Client: The target is bacterial desulfoferrodoxin.

Target sequence: MSNEQKFFICEHCGNIIGMIEDAGVPVVCCGKKMTELVANTTDGAQEKHVPVVEVKDNLVYVSVGNVPHPMVEEHFIMWVYLRTNQGGQRKSLTPGSEPKVVFALTEDEEVIEVFEYCNIHGLWKTVL

Starting antibody Fv: VH: EVQLVESGGDLVKPGGSLKLSCAASGFTFGLYSDSWVRQTPDKRLEWVATINNSLNPTYYPDTVKGRFTISRDNAKNTLYLQMSSLKSEDTAMYYCTRLLVRRLKEKILTRYWGQGTSVTVSS VL: NIMMTQSPSSLAVSAGEKVTMNCKSSQSLPPDDDGDKPLAWYQQKPGQSPKLLIYWVSNRASGVPDRFTGSGSGTDFTLTISSVQTEDLAVYYCHQSGQNLTRTFGGGTKLEIK

Modelled complex:
């Protein structure tokens, strides 16, 4: 099975899910199949949305992006997701905070990719 | 679509307390932020509180911080503003608003306003 | 705090004339992706609550006629009405919601129709 992390959104209500085990059956929300969020495919500015990732010792520093993304009521980074060879971690952000998060790794844990979700410009990722 | 109706405005003495309500009706899904905005007698508009439905963070300007509390009851679809230690400068028409940010592909921003409820703080 | 200063405070024009109103922020608003800073314009007609007119500097809200145009950059923003109609009698407010956690309105520009 693919080791890909997938996320889906309901275009009606805005529910977002991350798939843990994919049995190949579509997920339905509000009477419709959920839409897959495909990373790096929207019209947002790449320099503001592609996560900048730095790993130092057991810490993963993530900034969104090389140019800081807005964090205002109408336009902000809602969450950052770290995928490793051992699983995933997610940290939420709110308007007014800086577009940055830090994750901790355990022994033998290696970063595979980091996602971020912008309420306007969707899902973006960096693959390490 | 969304309709907002404020209530609870009254005449109160300085130092008093008052709780405003804003009943929301109509369809509201996805990301939204609810706010209270007041209009003083000189017609200036002043933001006084916001609550965002993504994790319910709250925000206040320094002029009301510590005195006003915004909250929301999702079961009743009702927004509240608890005001305490009221001052004469809090006299205003209080509006509730709901800001919707729709759809990733069509970035449509809409703000609904209620008709307001009047608060007078006077000896 | 970011202060928003509007000018003029009032003006009167004849129907059909072009009107320009200005809004100046005391600091640069946060960078945005497409020149879209968190700058909005609201229209408040007599006896009514405010109504969103323009968002993100230049985007018209639903139902707003195309005679209303927003523009600007840096600290200077403009609302233009290309051919004023009698129903445009209102006070117009600019508003910012930048990264400083403060959301502020300008003092308003009252538009009267002769």
């Amino acid at each position: 099975m693919s080791n890909e992390q997938k996320f889906f959104i309901c275009e009606h209500c805005g529910n977002i899910i991350g798939m843990i085990e994919d049995a190949g059956v579509p997920v339905v929300c509000c009477g419709k199949k959920m839409t897959e969020l495909v990373a790096n495919t929207t019209d947002g500015a790449q320099e503001k949305h592609v996560p900048v990732v730095e790993v130092k010792d057991n810490l993963v520093y993530v900034s969104v992006g090389n140019v800081p993304h807005p964090m205002v009521e109408e336009h902000f980074i809602m969450w950052v997701y770290l995928r490793t060879n051992q699983g995933g971690q997610r940290k939420s952000l709110t308007p007014g905070s800086e577009p940055k998060v830090v994750f901790a790794l355990t022994e033998d844990e290696e970063v595979i990719e980091v996602f971020e979700y912008c309420n306007i410009h969707g899902l973006w990722k960096t693959v390490l | 679509e969304v309709q907002l109706v404020e209530s609870g405005g009254d005449l109160v003495k300085p130092g008093g307390s008052l709780k405003l309500s804003c009943a929301a009706s109509g369809f509201t899904f996805g990301l939204y932020s609810d706010s209270w905005v007041r209009q003083t007698p000189d017609k200036r508009l002043e933001w006084v509180a916001t609550i965002n439905n993504s994790l319910n963070p709250t925000y206040y300007p320094d002029t009301v911080k510590g005195r006003f509390t915004i909250s929301r009851d999702n079961a009743k679809n009702t927004l509240y503003l608890q005001m305490s230690s009221l001052k004469s400068e809090d006299t205003a028409m209080y509006y509730c608003t709901r800001l919707l940010v729709r759809r990733l592909k069509e970035k449509i921003l809409t703000r609904y306003w209620g008709q307001g409820t009047s608060v007078t703080v006077s000896s | 705090n970011i202060m928003m200063t509007q000018s003029p405070s009032s003006l009167a024009v004849s129907a059909g004339e072009k009107v320009t109103m200005n809004c100046k922020s005391s600091q640069s608003l946060p960078p945005d992706d497409d020149g879209d800073k968190p700058l909005a314009w609201y229209q408040q007609k007599p006896g009514q609550s405010p109504k969103l007119l323009i968002y993100w500097v230049s985007n018209r809200a639903s139902g707003v006629p195309d005679r209303f145009t927003g523009s600007g950059s840096g600290t200077d923003f403009t609302l233009t009405i290309s051919s004023v109609q009698t129903e445009d009698l209102a006070v117009y407010y600019c508003h910012q919601s930048g990264q400083n956690l403060t959301r502020t309105f300008g003092g308003g520009t009252k538009l009267e129709i002769k």

All structures and effects on binding here are computed predictions, not measurements.

Numbering each chain sequentially, does VH N52R weaken the interaction with the target?

Consultant: Yes, it is predicted to weaken it greatly. VH N52 only grazes target E73, F76 and P95, and with arginine there the antibody has no reliable placement. The long side chain may not fit, despite the acid nearby. The starting design remains our reference, the best so far.

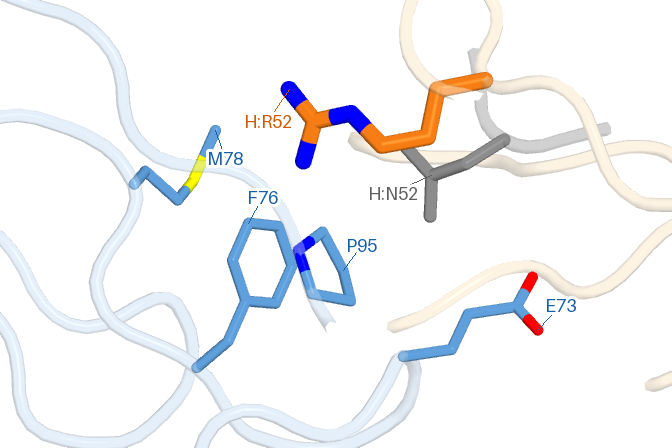
VH N52R near target E73, F76 and P95, with the old side chain gray, the new one orange and target residues blue. The close-ups each come from a single predicted structure, whose polar contacts are dashed; the text counts only contacts that most of the models share.

Client: What would you expect VL P31H to do to the strength of binding?

Consultant: Probably strengthen it. The proline in CDR-L1 merely brushes target K48 and P70, whereas histidine rests against P70. That packing seems to outweigh the loss of a hydrogen bond from the VL D32 backbone to target K48. This becomes the reference.

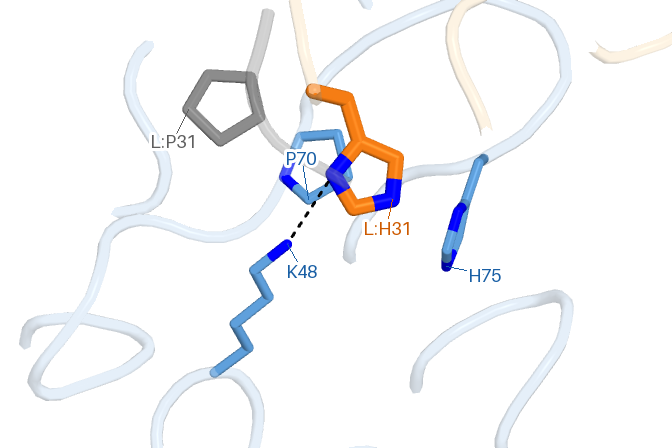
VL P31H with target K48, P70 and H75.

Client: If we make VH V101G + VH R103S, do we lose affinity?

Consultant: Yes, predicted affinity falls sharply. In CDR-H3, VH V101 lies against target E74, and VH R103 hydrogen-bonds to the backbone of target I120. The variant has no dependable binding geometry. Smaller side chains may give up those contacts, and glycine may loosen the loop, but neither swap can be blamed alone.

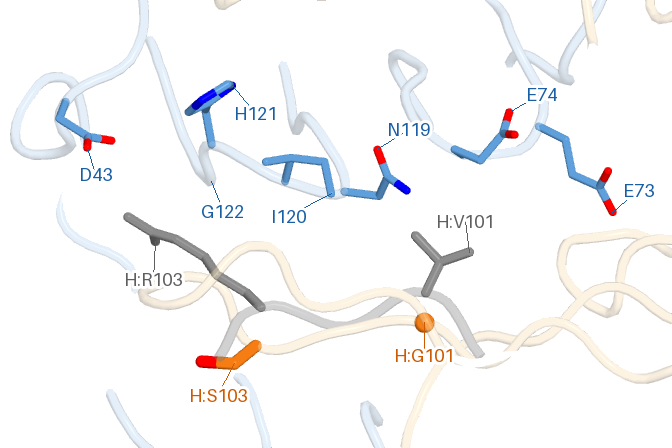
VH V101G + VH R103S near target E74, N119 and I120.

Client: Does VH S35Y + VL D33W weaken the interaction?

Consultant: Yes, the modelled interaction is weaker. VH S35 hardly reaches target E73, while tyrosine hydrogen-bonds to it, and packing against E73 passes from VH L99 to VH T50. At VL 33, tryptophan trades a salt bridge with target K48 for packing against A45, K48 and H49. The new contacts may not repay the lost charge pair, though either swap could be responsible.

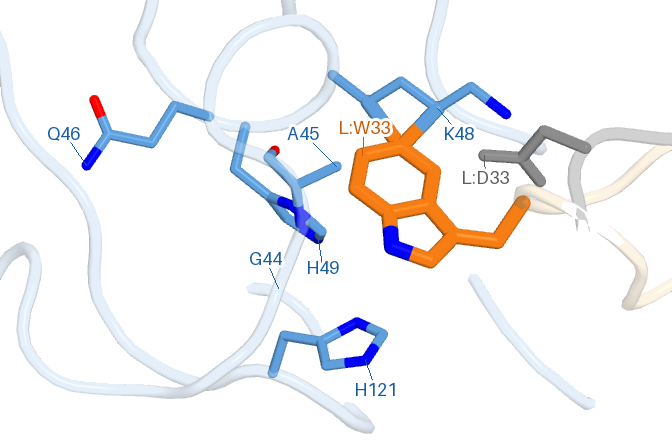
VL D33W beside target A45, K48 and H49.

Client: What should VH R111H do to binding, if anything?

Consultant: Probably weaken it a great deal. VH R111 makes only marginal contact with target E73 in this reference, yet histidine leaves no credible complex. So faint a contact does not explain the size of the loss, although positive charge near that glutamate may matter.

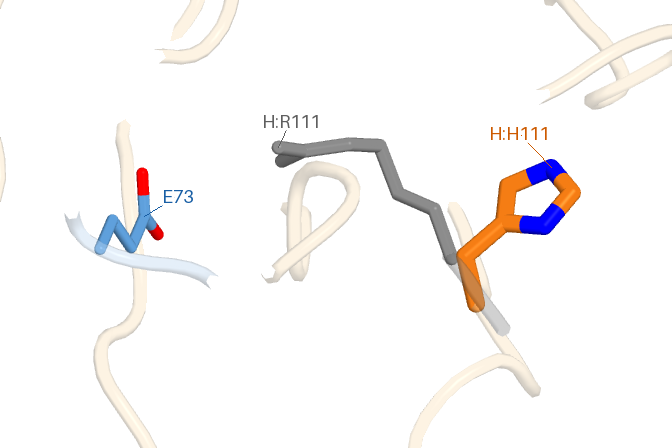
VH R111H near target E73, with the variant laid onto the earlier design's pose.

Client: If we make VL H31I, do we lose affinity?

Consultant: Yes, computed affinity falls. Packing against target P70 disappears, and the isoleucine backbone hydrogen-bonds to target K48. VL D32 picks up target H75, and VL D33 gains contacts with target G44 and A45 but loses its salt bridge to K48. Histidine appears to hold this loop in a more useful arrangement, so it stays.

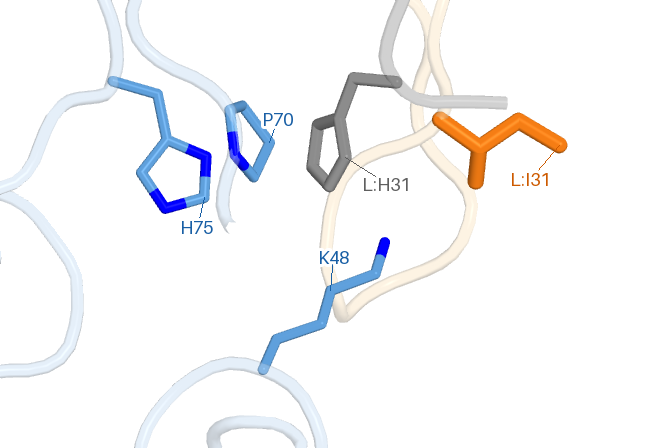
VL H31I with target K48, P70 and H75.

Client: Does VH R103W + VL D36I weaken the interaction?

Consultant: No, the predicted interaction tightens greatly. VH R103 hydrogen-bonds to the backbone of target I120, whereas tryptophan spreads across target L37, Y117, I120 and G122 and hydrogen-bonds to Y117. VL D36 has no lasting contact, but isoleucine there meets target H75 and I120. VH L31 also gains target M78, and VL D34 gains target H121.

Both swaps bring nonpolar surface to the patch around target I120, which plausibly explains the gain, though their shares cannot be separated. Both go into the new reference.

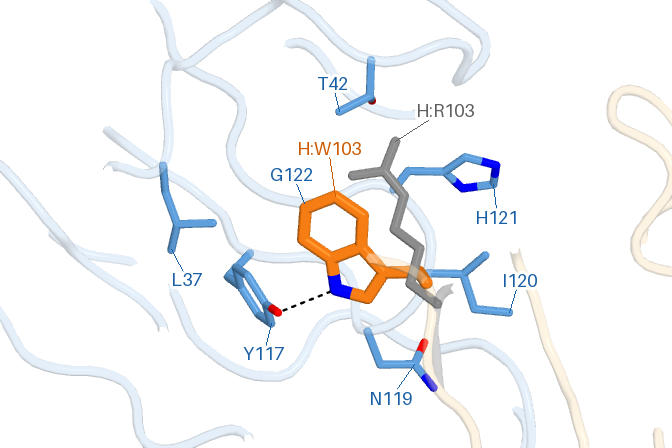
VH R103W among target L37, Y117, I120 and G122.

Client: What would you expect from VH L99K + VL D33R?

Consultant: Probably much weaker binding. VH L99 sits against target E73, and lysine forms salt bridges with both E73 and E74. At VL 33, arginine pairs with target E47, replacing an aspartate that is uncomfortably near E47 but paired with K48. Meanwhile, VL S97 loses its hydrogen bond to target E74, and VH W103 gains target I9. The new charge pairs may not cover the lost bonds and the cost of stripping water from lysine.

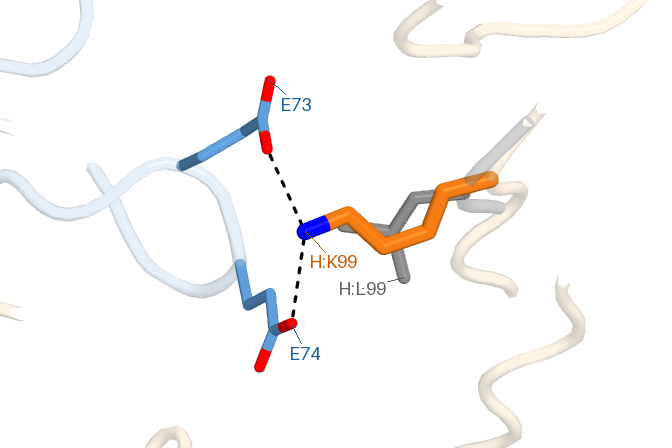
VH L99K beside target E73 and E74.

Client: If we make VH K107T + VL D33P, do we lose affinity?

Consultant: Yes, affinity is expected to fall. Threonine still touches target I120 and proline still touches target K48, but the salt bridges from VH K107 to target D43 and from VL D33 to K48 are gone. Their combined loss seems to outweigh new contacts from VH N52 and S54 to target P95, F76 and L93.

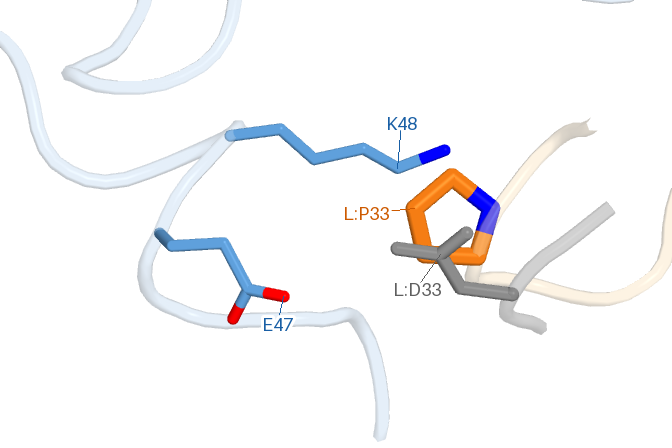
VL D33P beside target E47 and K48.

Client: Does VH S33R weaken the interaction?

Consultant: Yes, severely, according to the prediction. VH S33 nestles against target E73 and hydrogen-bonds to it, while the arginine variant finds no convincing way to dock. Arginine could pair with glutamate in principle, but this close approach probably has room only for a small side chain.

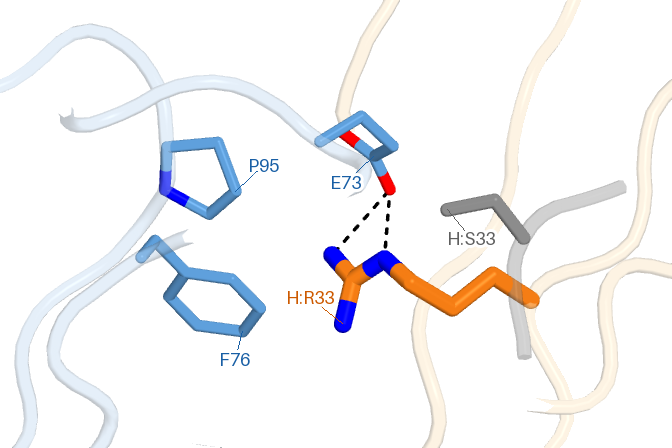
VH S33R with target E73, F76 and P95.

Client: How would you expect VH F27I + VH P57T to affect binding?

Consultant: It probably weakens it greatly. VH F27 has no persistent target contact in the reference, and VH P57 leans on target T94. With both replaced, the antibody's placement becomes uncertain. The contacts explain little here, though either original residue might support the shape of its loop.

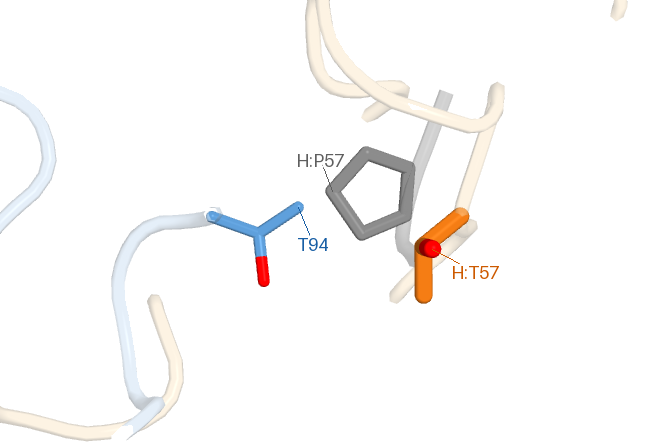
VH P57T next to target T94.

Client: If we make VH F29Y + VL Q99T, do we lose affinity?

Consultant: No, we are predicted to gain it. Tyrosine at VH 29 lies against target C13 and G14 just as phenylalanine does, and neither residue at VL 99 engages the target consistently. Elsewhere, VH W103 adds packing with target T42. The contacts do not reveal which swap helps, and both are carried into the reference.

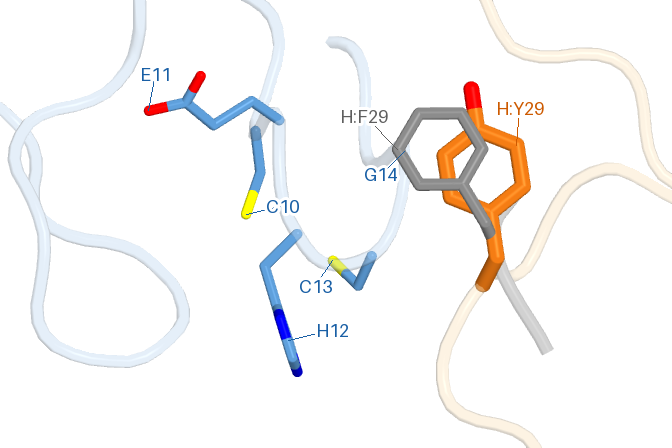
VH F29Y near target H12, C13 and G14.

Client: Does VH Y59Q + VH R111P weaken the interaction?

Consultant: Yes, the computed interaction is far weaker. VH Y59 packs against target P95 and hydrogen-bonds to its backbone, and in this reference VH R111 forms a salt bridge with target E73. The variant yields no trustworthy complex. Losing the ring, losing the charge or constraining CDR-H3 with proline could each contribute.

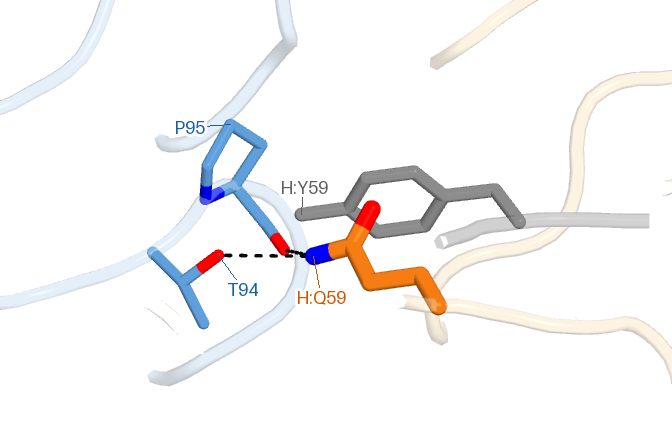
VH Y59Q beside target T94 and P95.

Client: What do you expect VH P57G + VH L104I to do to binding?

Consultant: Probably weaken it. Glycine keeps little of the proline's contact with target T94, while isoleucine at VH 104 meets target I9 and E11 as leucine does. VH N52 and S54 gain contacts with target P95, F76 and L93, apparently too little to compensate. Reduced packing and a floppier CDR-H2 are plausible causes, but the isoleucine cannot be ruled out.

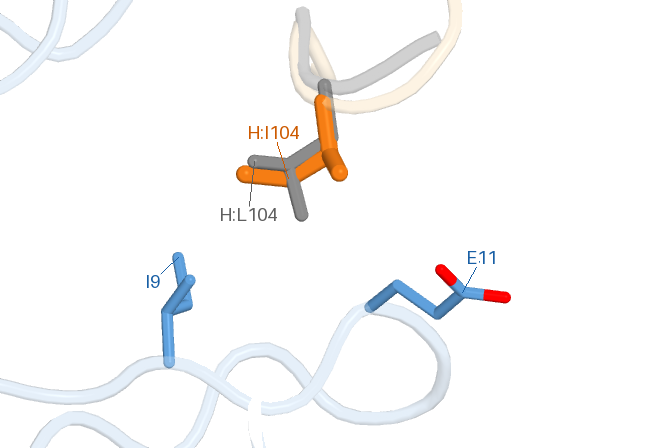
VH L104I beside target I9 and E11.

Client: If we make VH L55G + VL H31E, do we lose affinity?

Consultant: Yes, modelled affinity drops steeply. Glycine removes the packing of VH L55 against target S92 and T94. Glutamate at VL 31 gives up target P70, and its backbone hydrogen-bonds to target K48. The antibody shifts, drawing VH P57 and Y59 off target T94 and P95, while VH T50, T58 and L99 gain contacts with target E73 or E74. Removing supports on both chains may be what lets it slide.

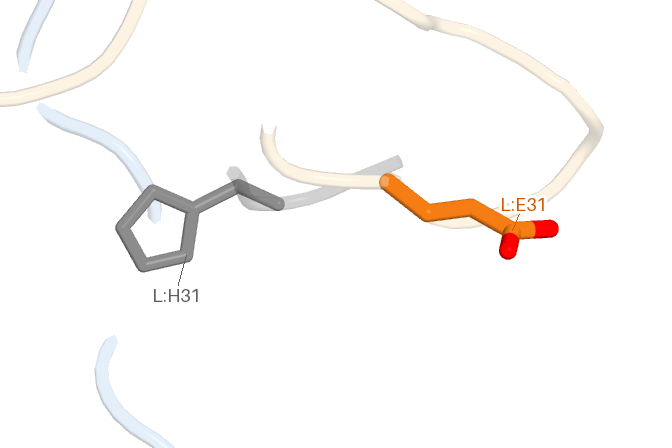
VL H31E, with the old binder laid onto the new pose and no target residue close enough to draw.

Client: Which design is best overall?

Consultant: The one carrying VH F29Y + VH R103W + VL P31H + VL D36I + VL Q99T. It is predicted to bind far better than the start, with a confidently modelled interface.

Final design: VH: EVQLVESGGDLVKPGGSLKLSCAASGFTYGLYSDSWVRQTPDKRLEWVATINNSLNPTYYPDTVKGRFTISRDNAKNTLYLQMSSLKSEDTAMYYCTRLLVRWLKEKILTRYWGQGTSVTVSS VL: NIMMTQSPSSLAVSAGEKVTMNCKSSQSLPHDDDGIKPLAWYQQKPGQSPKLLIYWVSNRASGVPDRFTGSGSGTDFTLTISSVQTEDLAVYYCHQSGTNLTRTFGGGTKLEIK

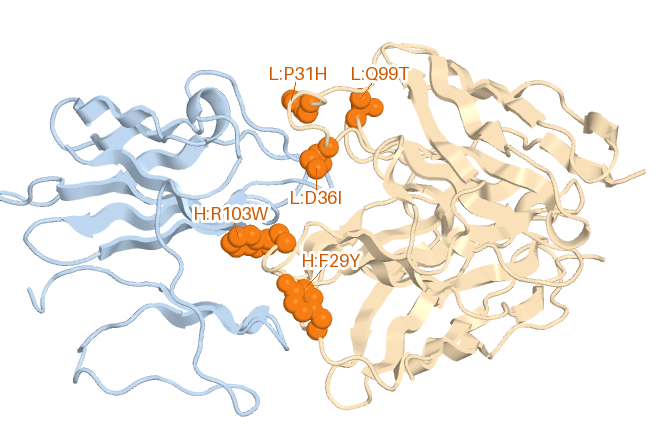
The whole final complex, with the target pale blue, the binder pale orange and side chains that differ from the start as orange spheres.

Client: What does this target want from a binder?

Consultant: The predictions favor nonpolar cover around target I120, with a large aromatic at VH 103 and an aliphatic side chain at VL 36, the pair behind the largest gain. Target E73 is held by small, polar VH S33, nonpolar VH L99 and the arginines VH R111 and VL R103, while target E74 takes hydrogen bonds from VL W56 and S97.

Around these, they favor histidine at VL 31 against target P70, an aromatic at VH 29 against target C13 and G14, and VH L55, P57 and Y59 along target S92 to P95. Complementary charges complete the interface: VL D33 with target K48, VH K107 with target D43, and VH K105 with target E11.

They argue against arginine at VH 33 or 52, even with an acid nearby, and against histidine at VH 111. Paired swaps also suggest, less directly, avoiding glycine in place of loop residues that pack against the target, and keeping existing salt bridges instead of trading them for new contacts.